Designing a minibinder for a protein arginine phosphatase

A phenylalanine sits on a loop of our target, the low molecular weight protein arginine phosphatase of a Clostridia bacterium, and both helices of a 72-residue minibinder meet its ring. Nothing here has been assayed: every structure and every effect on binding is a model's prediction.

Target: MKRILIVCTGNTCRSPMAGALAAKLAGEEFGREVEIKTAGIAAFPGAPASPQAVTVMEEKGLDLAEHAAQPVSLELVEWAELILTMTAGHKQVMLGQFPQAGQKLFTLGEYAGNPAPQEIPDPFGGTVEDYRRTAQVLEEALRGVLAVLSKEN

Starting binder: SADELQRRAHAVIMRMDQALDELYREVEGDEEGRRRVVALRMLQVRIKKVMSALVERARREERRRRGLPPPQ

The two are predicted to dock like this:
């Protein structure tokens, strides 16, 4: 079971949705289990997922109501076999704070090997529809990630 | 309330993040510009730490007014 850490800024919008979607897609489309934790480079511990993220995930049968944000920590970095960030900016902060993790640290698009990798848009401050669009982009990117993981075994 | 202060602090951090993402894209191809934007993101992390201290002070005050013991 691959240990995956998914990182955004606040751990209330993109990474909680990404974590829920990744677990669902891994089981349903790739027939495997992954162990997923999420965190933020500037998260306030205990902060709930945004209401729009909860709403969009509920539409997909996924429950974020009990999500509690956590900051990235050395323990999480050491636990992870793969670290995935939403943007190149997140990746650069992670490299600056944890240079030893560089070999397992990628944006979603980089890991998927897309020739023109997309960064995951930040829906913060937006509507439920903005969050739906971000979830769609996440699903697409995560399918690419999971396809690569399936070839690695 | 302390919960409201945390929500406001979180919003500040997220607005900063969005501005820094935009700035990072604006300096595409400018290696020094990119390094400077990364430095600003490290400052964002420090700002969050200061805001966390303000939130924790507010939570202690709320507990004191309610007769609850301070956190560990």
């Amino acid at each position: 079971m691959k240990r995956i850490l998914i990182v955004c800024t606040g751990n209330t919008c993109r990474s909680p949705m990404a974590g829920a979607l990744a677990a669902k897609l891994a089981g349903e489309e790739f027939g495997r289990e992954v162990e997923i934790k999420t965190a933020g480079i500037a998260a306030f511990p205990g902060a709930p997922a945004s209401p729009q993220a909860v709403t969009v995930m509920e539409e997909k049968g996924l429950d974020l109501a009990e999500h509690a944000a956590q900051p990235v920590s050395l323990e999480l970095v050491e636990w992870a076999e793969l670290i995935l960030t939403m943007t190149a900016g997140h990746k650069q902060v992670m490299l600056g704070q944890f240079p030893q993790a560089g070999q397992k640290l990628f944006t979603l698009g980089e890991y998927a090997g897309n020739p023109a990798p997309q960064e995951i848009p930040d829906p913060f401050g937006g509507t439920v529809e903005d969050y739906r669009r971000t979830a769609q982009v996440l699903e697409e990117a995560l399918r690419g990630v999971l396809a690569v993981l399936s070839k690695e075994n | 309330s302390a919960d409201e202060l945390q929500r406001r602090a979180h919003a500040v951090i997220m607005r900063m993040d969005q501005a820094l993402d935009e700035l990072y894209r604006e300096v595409e191809g400018d290696e020094e510009g990119r390094r400077r934007v990364v430095a600003l993101r490290m400052l964002q992390v420090r700002i969050k730490k200061v805001m966390s201290a303000l939130v924790e002070r507010a939570r202690r005050e709320e507990r004191r007014r309610r007769g609850l013991p301070p956190p560990q």

That ring is the target's Phe44. The binder's first helix also runs past the target's loop residues Thr9, Thr12, Asp122 and Phe124, while its second meets a target helix bearing Gly89, Gln92 and Val93. All changes are to the binder, and each mutant is compared with the parent, the best design so far.

1. Should we expect R41M+R63H to boost binding? Prediction: yes, a boost is likely. Met41, in the second helix, lies against the target's Gly89 and Val93 as arginine did, and binder Tyr24 now settles on target Ala88 and Gly89. Position 63 makes no steady contact either way. An uncharged side chain plausibly suits this nonpolar patch, though the two changes are not tested separately. This mutant becomes the parent.

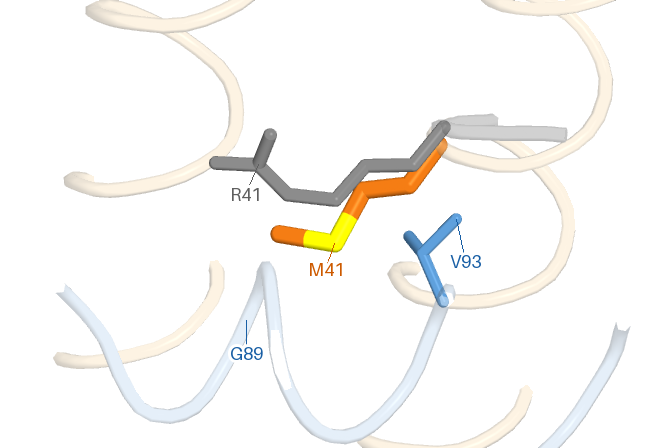
R41M beside target Gly89 and Val93, with the old side chain gray, the new one orange and target residues blue. The close-ups each come from a single predicted structure, whose polar contacts are dashed; the text follows the consensus of the predictions, so the two can differ.

2. Gain, loss or no change from H10K+D17E? Prediction: a large loss. In the first helix, His10 gives up a hydrogen bond to target Thr12 and contact with Phe44, and Lys10 lies on Phe124 instead. Glu17 loses aspartate's bonds to the target's Thr9, His90 and Arg14, yet stays near the like charge of Asp122. The whole binder sits differently, and either change could be responsible.

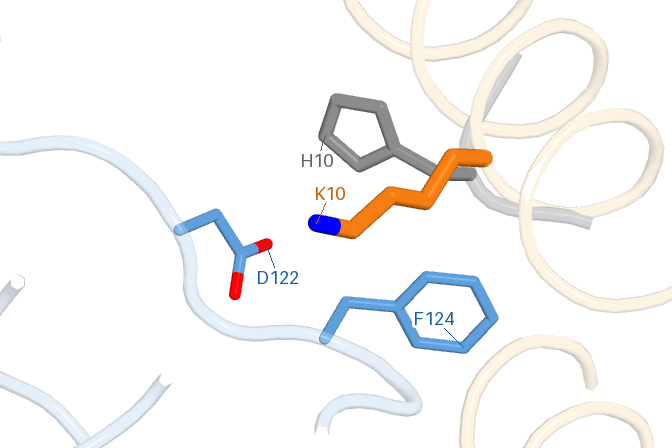
H10K with target Asp122 and Phe124, the old binder laid onto the new pose.

3. Would swapping the parent for M14G+D21N improve our hit? Prediction: no, a major setback. Met14, in the first helix, packs against the target's Thr9 and Phe124, whereas glycine only grazes Phe124. Asn21 keeps aspartate's contact with target Thr87 and adds a hydrogen bond to it. The lost methionine is the likelier culprit, since glycine leaves a gap and tends to loosen a helix.

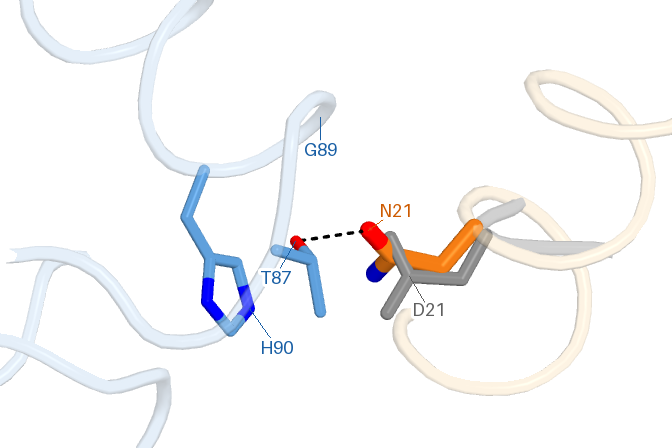
D21N with target Thr87, Gly89 and His90.

4. Should we expect R25Y+V45I to leave binding intact, or change it? Prediction: leave it intact. Arg25 only brushes target Glu119, and tyrosine finds no steady partner. Ile45 rests on target Gln97, where valine skims Ile41, Val93 and Gln97. Trading such marginal contacts seems to matter little, and the parent stays.

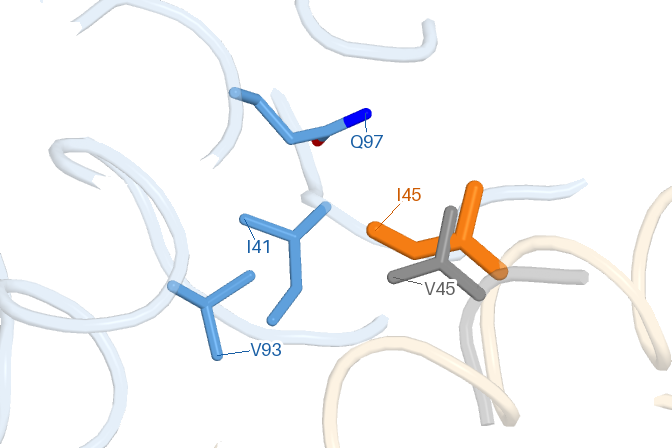
V45I among target Ile41, Val93 and Gln97.

5. Assume R36L+S52R is introduced. Does binding drop? Prediction: yes, it drops. Position 36 has no steady target contact before or after. Arg52, in the second helix, reaches the target's Phe44 and Pro71, where serine hardly meets Phe44. Binder Val45 and Val55 gain contacts too, but His10, Tyr24 and Met42 lose packing on target Thr12, Gly89 and Gln97, respectively. Perhaps the long arginine nudges the binder out of its seat.

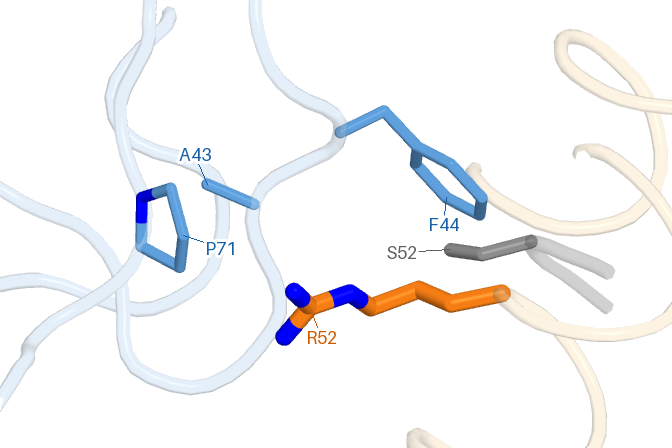
S52R with target Ala43, Phe44 and Pro71.

6. Is M51L+P69G likely to boost binding? Prediction: no, expect no change. Leu51 covers target Phe44 as methionine does, so either nonpolar side chain appears to serve against the ring. Position 69, in the binder's tail, has no lasting contact as proline or glycine. We keep the parent.

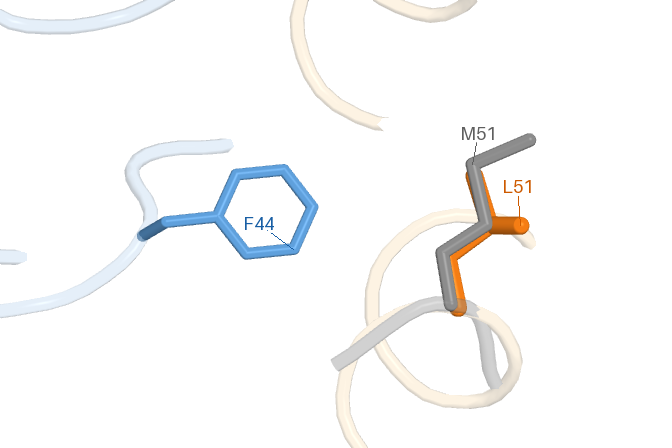
M51L against target Phe44.

7. Gain, loss or no change from Y24H+V38Q? Prediction: a large loss. In the parent, Tyr24 lies over the target's Ala88 and Gly89, and Val38 against its Gln92. The mutant cannot be placed on the target with confidence, so we have no new contacts to read. Both changes bring more polar side chains to the target's helix, which may spoil the packing, but we cannot divide the blame.

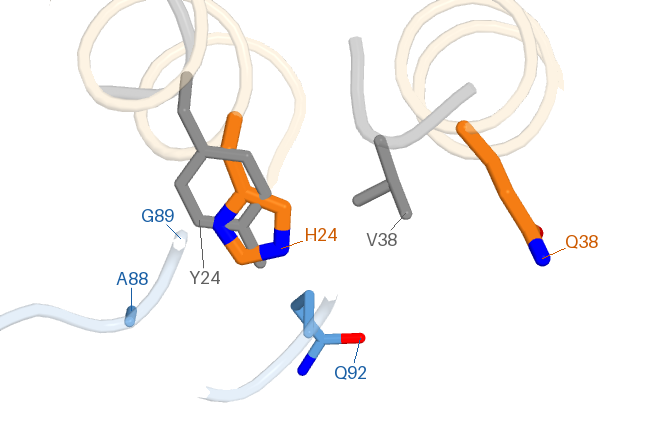
Y24H+V38Q with target Ala88, Gly89 and Gln92.

8. Would trading the parent for M14V improve our hit? Prediction: no, a major setback. Valine still touches target Phe124 but no longer reaches Thr9, and binder His10 and Tyr24 lose their packing on target Thr12 and Gly89. This lone change shows that position 14 matters in itself. Being nonpolar is evidently not enough: methionine's length and flexibility probably let it reach both loops.

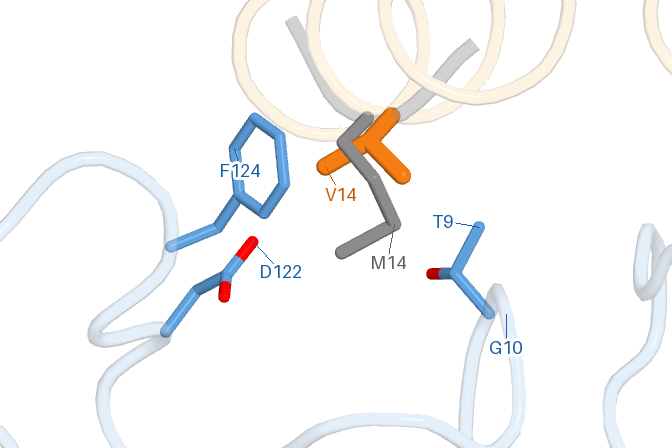
M14V with target Thr9, Gly10, Asp122 and Phe124.

9. Does M42I leave binding intact, or change it? Prediction: it leaves it intact. Met42, in the second helix, lies along the target's Val93, Gly96 and Gln97, while the shorter isoleucine just skims Val93 and Gln97. Close packing here seems dispensable, so a visible contact need not be an important one. The parent stays.

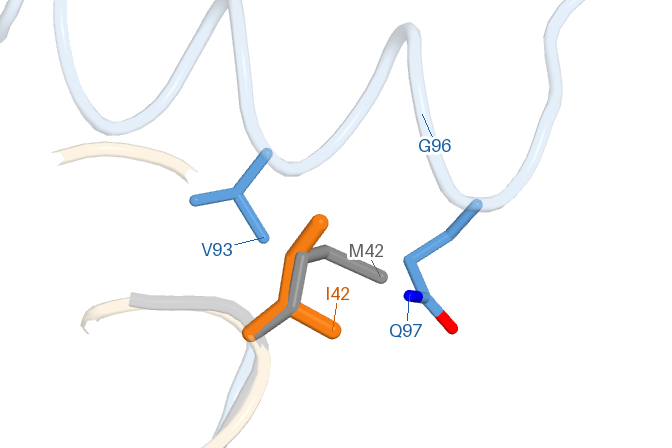
M42I beside target Val93, Gly96 and Gln97.

10. Suppose we introduce A11D+M14Y. Does binding drop? Prediction: yes, steeply. Asp11 touches target Phe124 as alanine does. Tyr14 keeps methionine's partners, adds the target's Gly10 and Cys13, and hydrogen bonds to Thr12 and the Gly10 backbone. These richer contacts do not explain the result. Burying a rigid ring and its hydroxyl may be costly, or the new charge at position 11 may hurt.

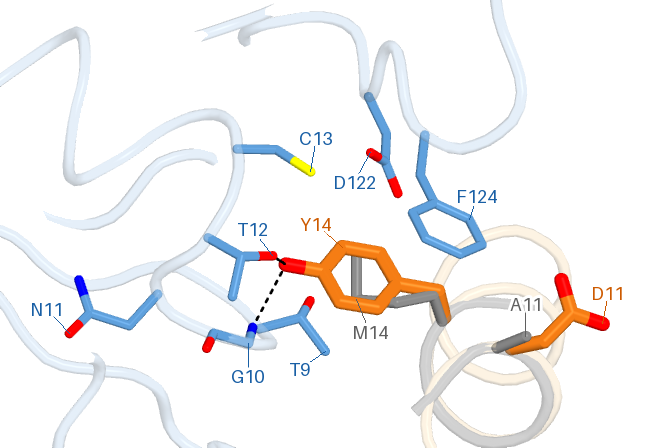
A11D+M14Y with target Thr9, Gly10, Thr12, Cys13 and Phe124.

11. Should we expect a boost in binding from I13R? Prediction: no, expect a sharp decline. Ile13, in the first helix, packs against target Phe44, and with arginine there no reliable binding arrangement emerges. The likely reason is that a long, charged side chain fits poorly where a compact, greasy one meets the ring.

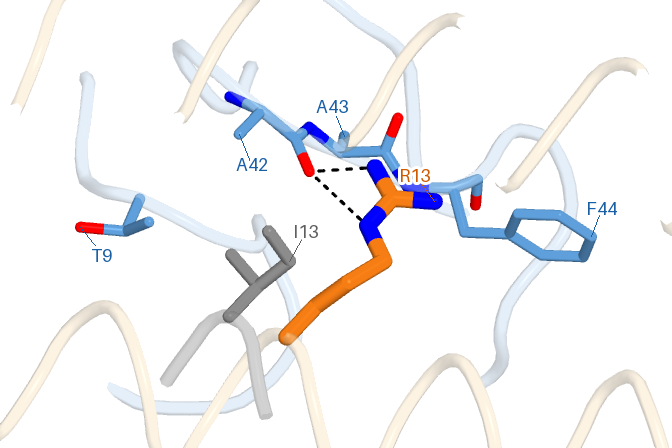
I13R with target Thr9, Ala42, Ala43 and Phe44.

12. Gain, loss or no change from A11E+V38I? Prediction: no change. Glu11 keeps alanine's contact with target Phe124, and Ile38 keeps valine's with Gln92. An acid can thus be tolerated at position 11, which turns suspicion in mutant 10 toward the tyrosine, although aspartate and glutamate are not identical. The parent is retained.

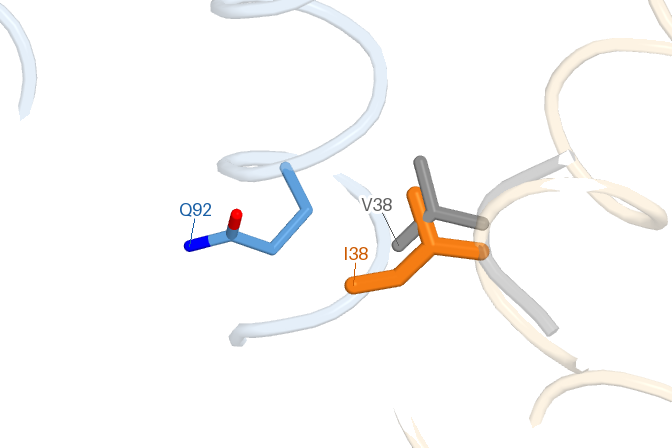
V38I against target Gln92.

13. Would swapping the parent for D17L improve our hit? Prediction: yes, an improvement. Asp17 hydrogen bonds to the target's Thr9 and His90 and forms a salt bridge with its Arg14, but also sits near the negative Asp122. Leucine keeps only the packing on Thr9. Elsewhere, binder Arg25 gains contact with target Glu119, while His10 loses its bond to target Thr12 and Met42 its contact with Gln97. Perhaps the aspartate's bonds never repay the cost of shedding water beside another acid, a burden the glutamate of mutant 2 would share. Leu17 is carried forward.

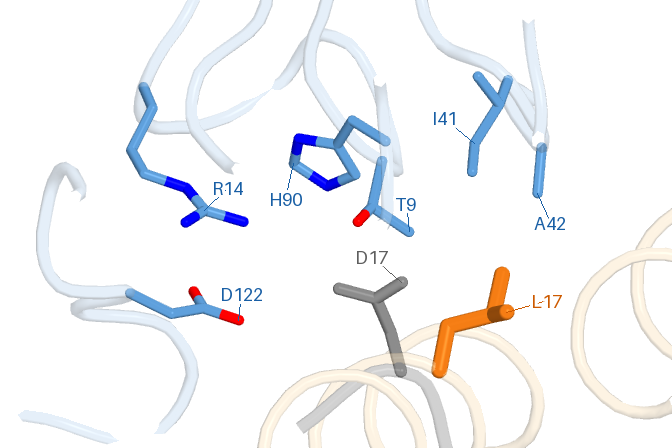
D17L with target Thr9, Arg14, His90 and Asp122.

14. Should R25K leave binding intact, or change it? Prediction: leave it intact. Arg25 now forms a salt bridge with target Glu119, which lysine scarcely reaches. The pairing seems to be worth little, as is common for salt bridges exposed to water, and that agrees with the tolerance of tyrosine in mutant 4. The parent stays.

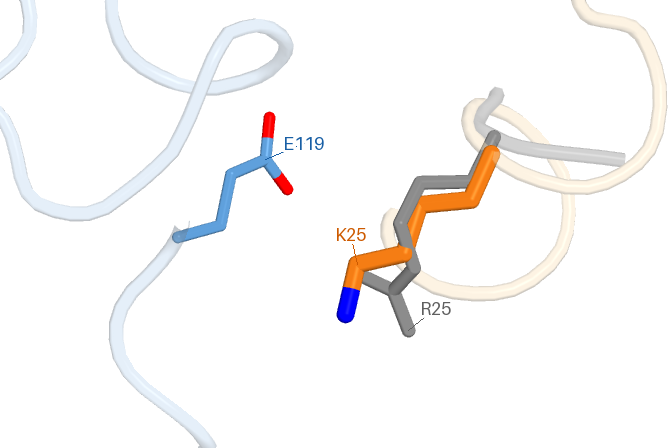
R25K near target Glu119.

15. Assume A11G is introduced. Does binding drop? Prediction: no, it stays level. In this parent Ala11 only brushes target Phe124, and glycine does the same. With glutamate also tolerated, position 11 looks peripheral to the interface. We keep alanine.

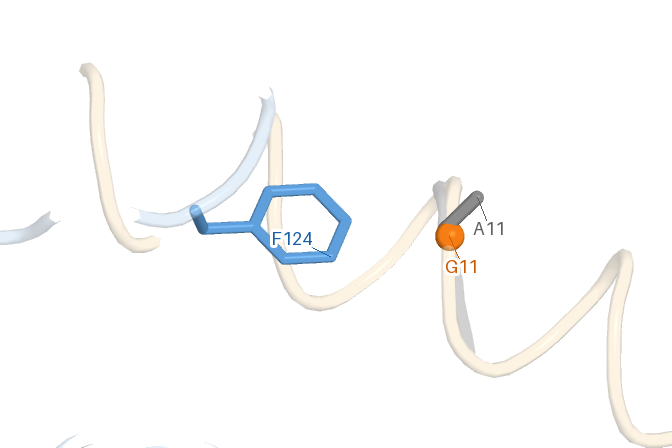
A11G near target Phe124.

16. Should we expect K48Q+S52N to boost binding? Prediction: yes, a boost is likely. Gln48 keeps lysine's packing on the target's Ala42 and Phe44 and its hydrogen bond to the Ala43 backbone, though it no longer packs on Ala43. Asn52 touches Phe44, as serine does in this parent. Binder Gln6 gains a bond to the backbone of target Pro45, His10 regains its bond to target Thr12, and Val45 meets target Ile41. Neutral amides may seat this loop more comfortably, but the credit belongs to the pair. This mutant becomes the parent.

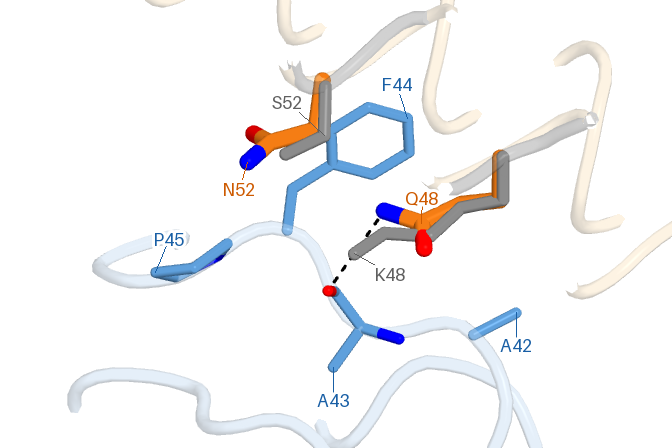
K48Q+S52N with target Ala42, Ala43, Phe44 and Pro45.

17. Gain, loss or no change from M51K? Prediction: a loss. Lysine hardly meets target Phe44, which methionine covers. Binder Ala9 also leaves the ring, and Gln6 and His10 lose their hydrogen bonds to the target. New contacts from binder Met14, Asn52 and Val55 do not compensate. Since leucine is tolerated here, the position seems to need a nonpolar side chain.

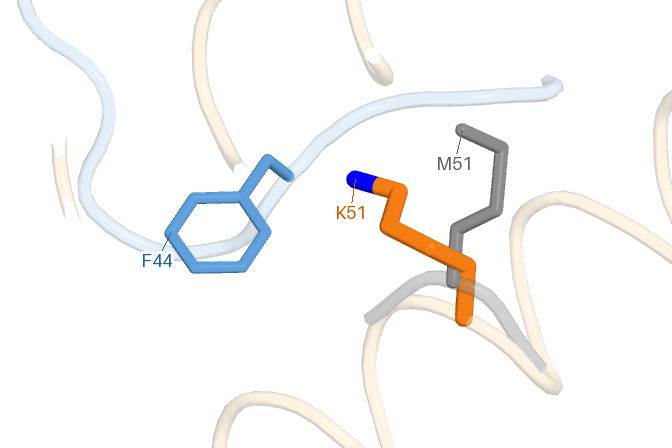
M51K beside target Phe44.

The best design overall is mutant 16, which carries D17L+R41M+K48Q+S52N+R63H. It is predicted to bind far better than the starting design, with a confidently modelled interface.

Final binder: SADELQRRAHAVIMRMLQALDELYREVEGDEEGRRRVVALMMLQVRIQKVMNALVERARREEHRRRGLPPPQ

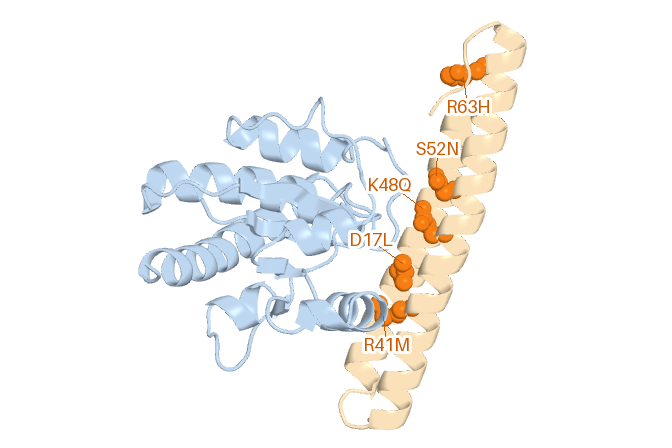
The final complex, with the target pale blue, the binder pale orange and side chains that differ from the start shown as orange spheres.

What does this target want from a binder? The predictions favor nonpolar cover for its Phe44, from isoleucine at binder position 13 and methionine or leucine at 51, with Gln48 and Asn52 alongside. At the target's Thr9 and Phe124 they favor the flexible Met14, and next to it leucine over aspartate at 17. Against the target's helix they favor Tyr24, Met41 and valine or isoleucine at 38, though each was tested only with a second change. The best model also holds hydrogen bonds from binder His10 to target Thr12, Gln18 to Asp122 and Asp21 to Thr87. Binder positions 11, 25, 42 and 45 appear more forgiving.

The predictions argue against positive charges at 13 and 51, shortening Met14 and, less certainly, tyrosine at 14, arginine at 52 or an acid near the target's Asp122. They favor side chains that fit their surroundings over ones that simply make more contacts.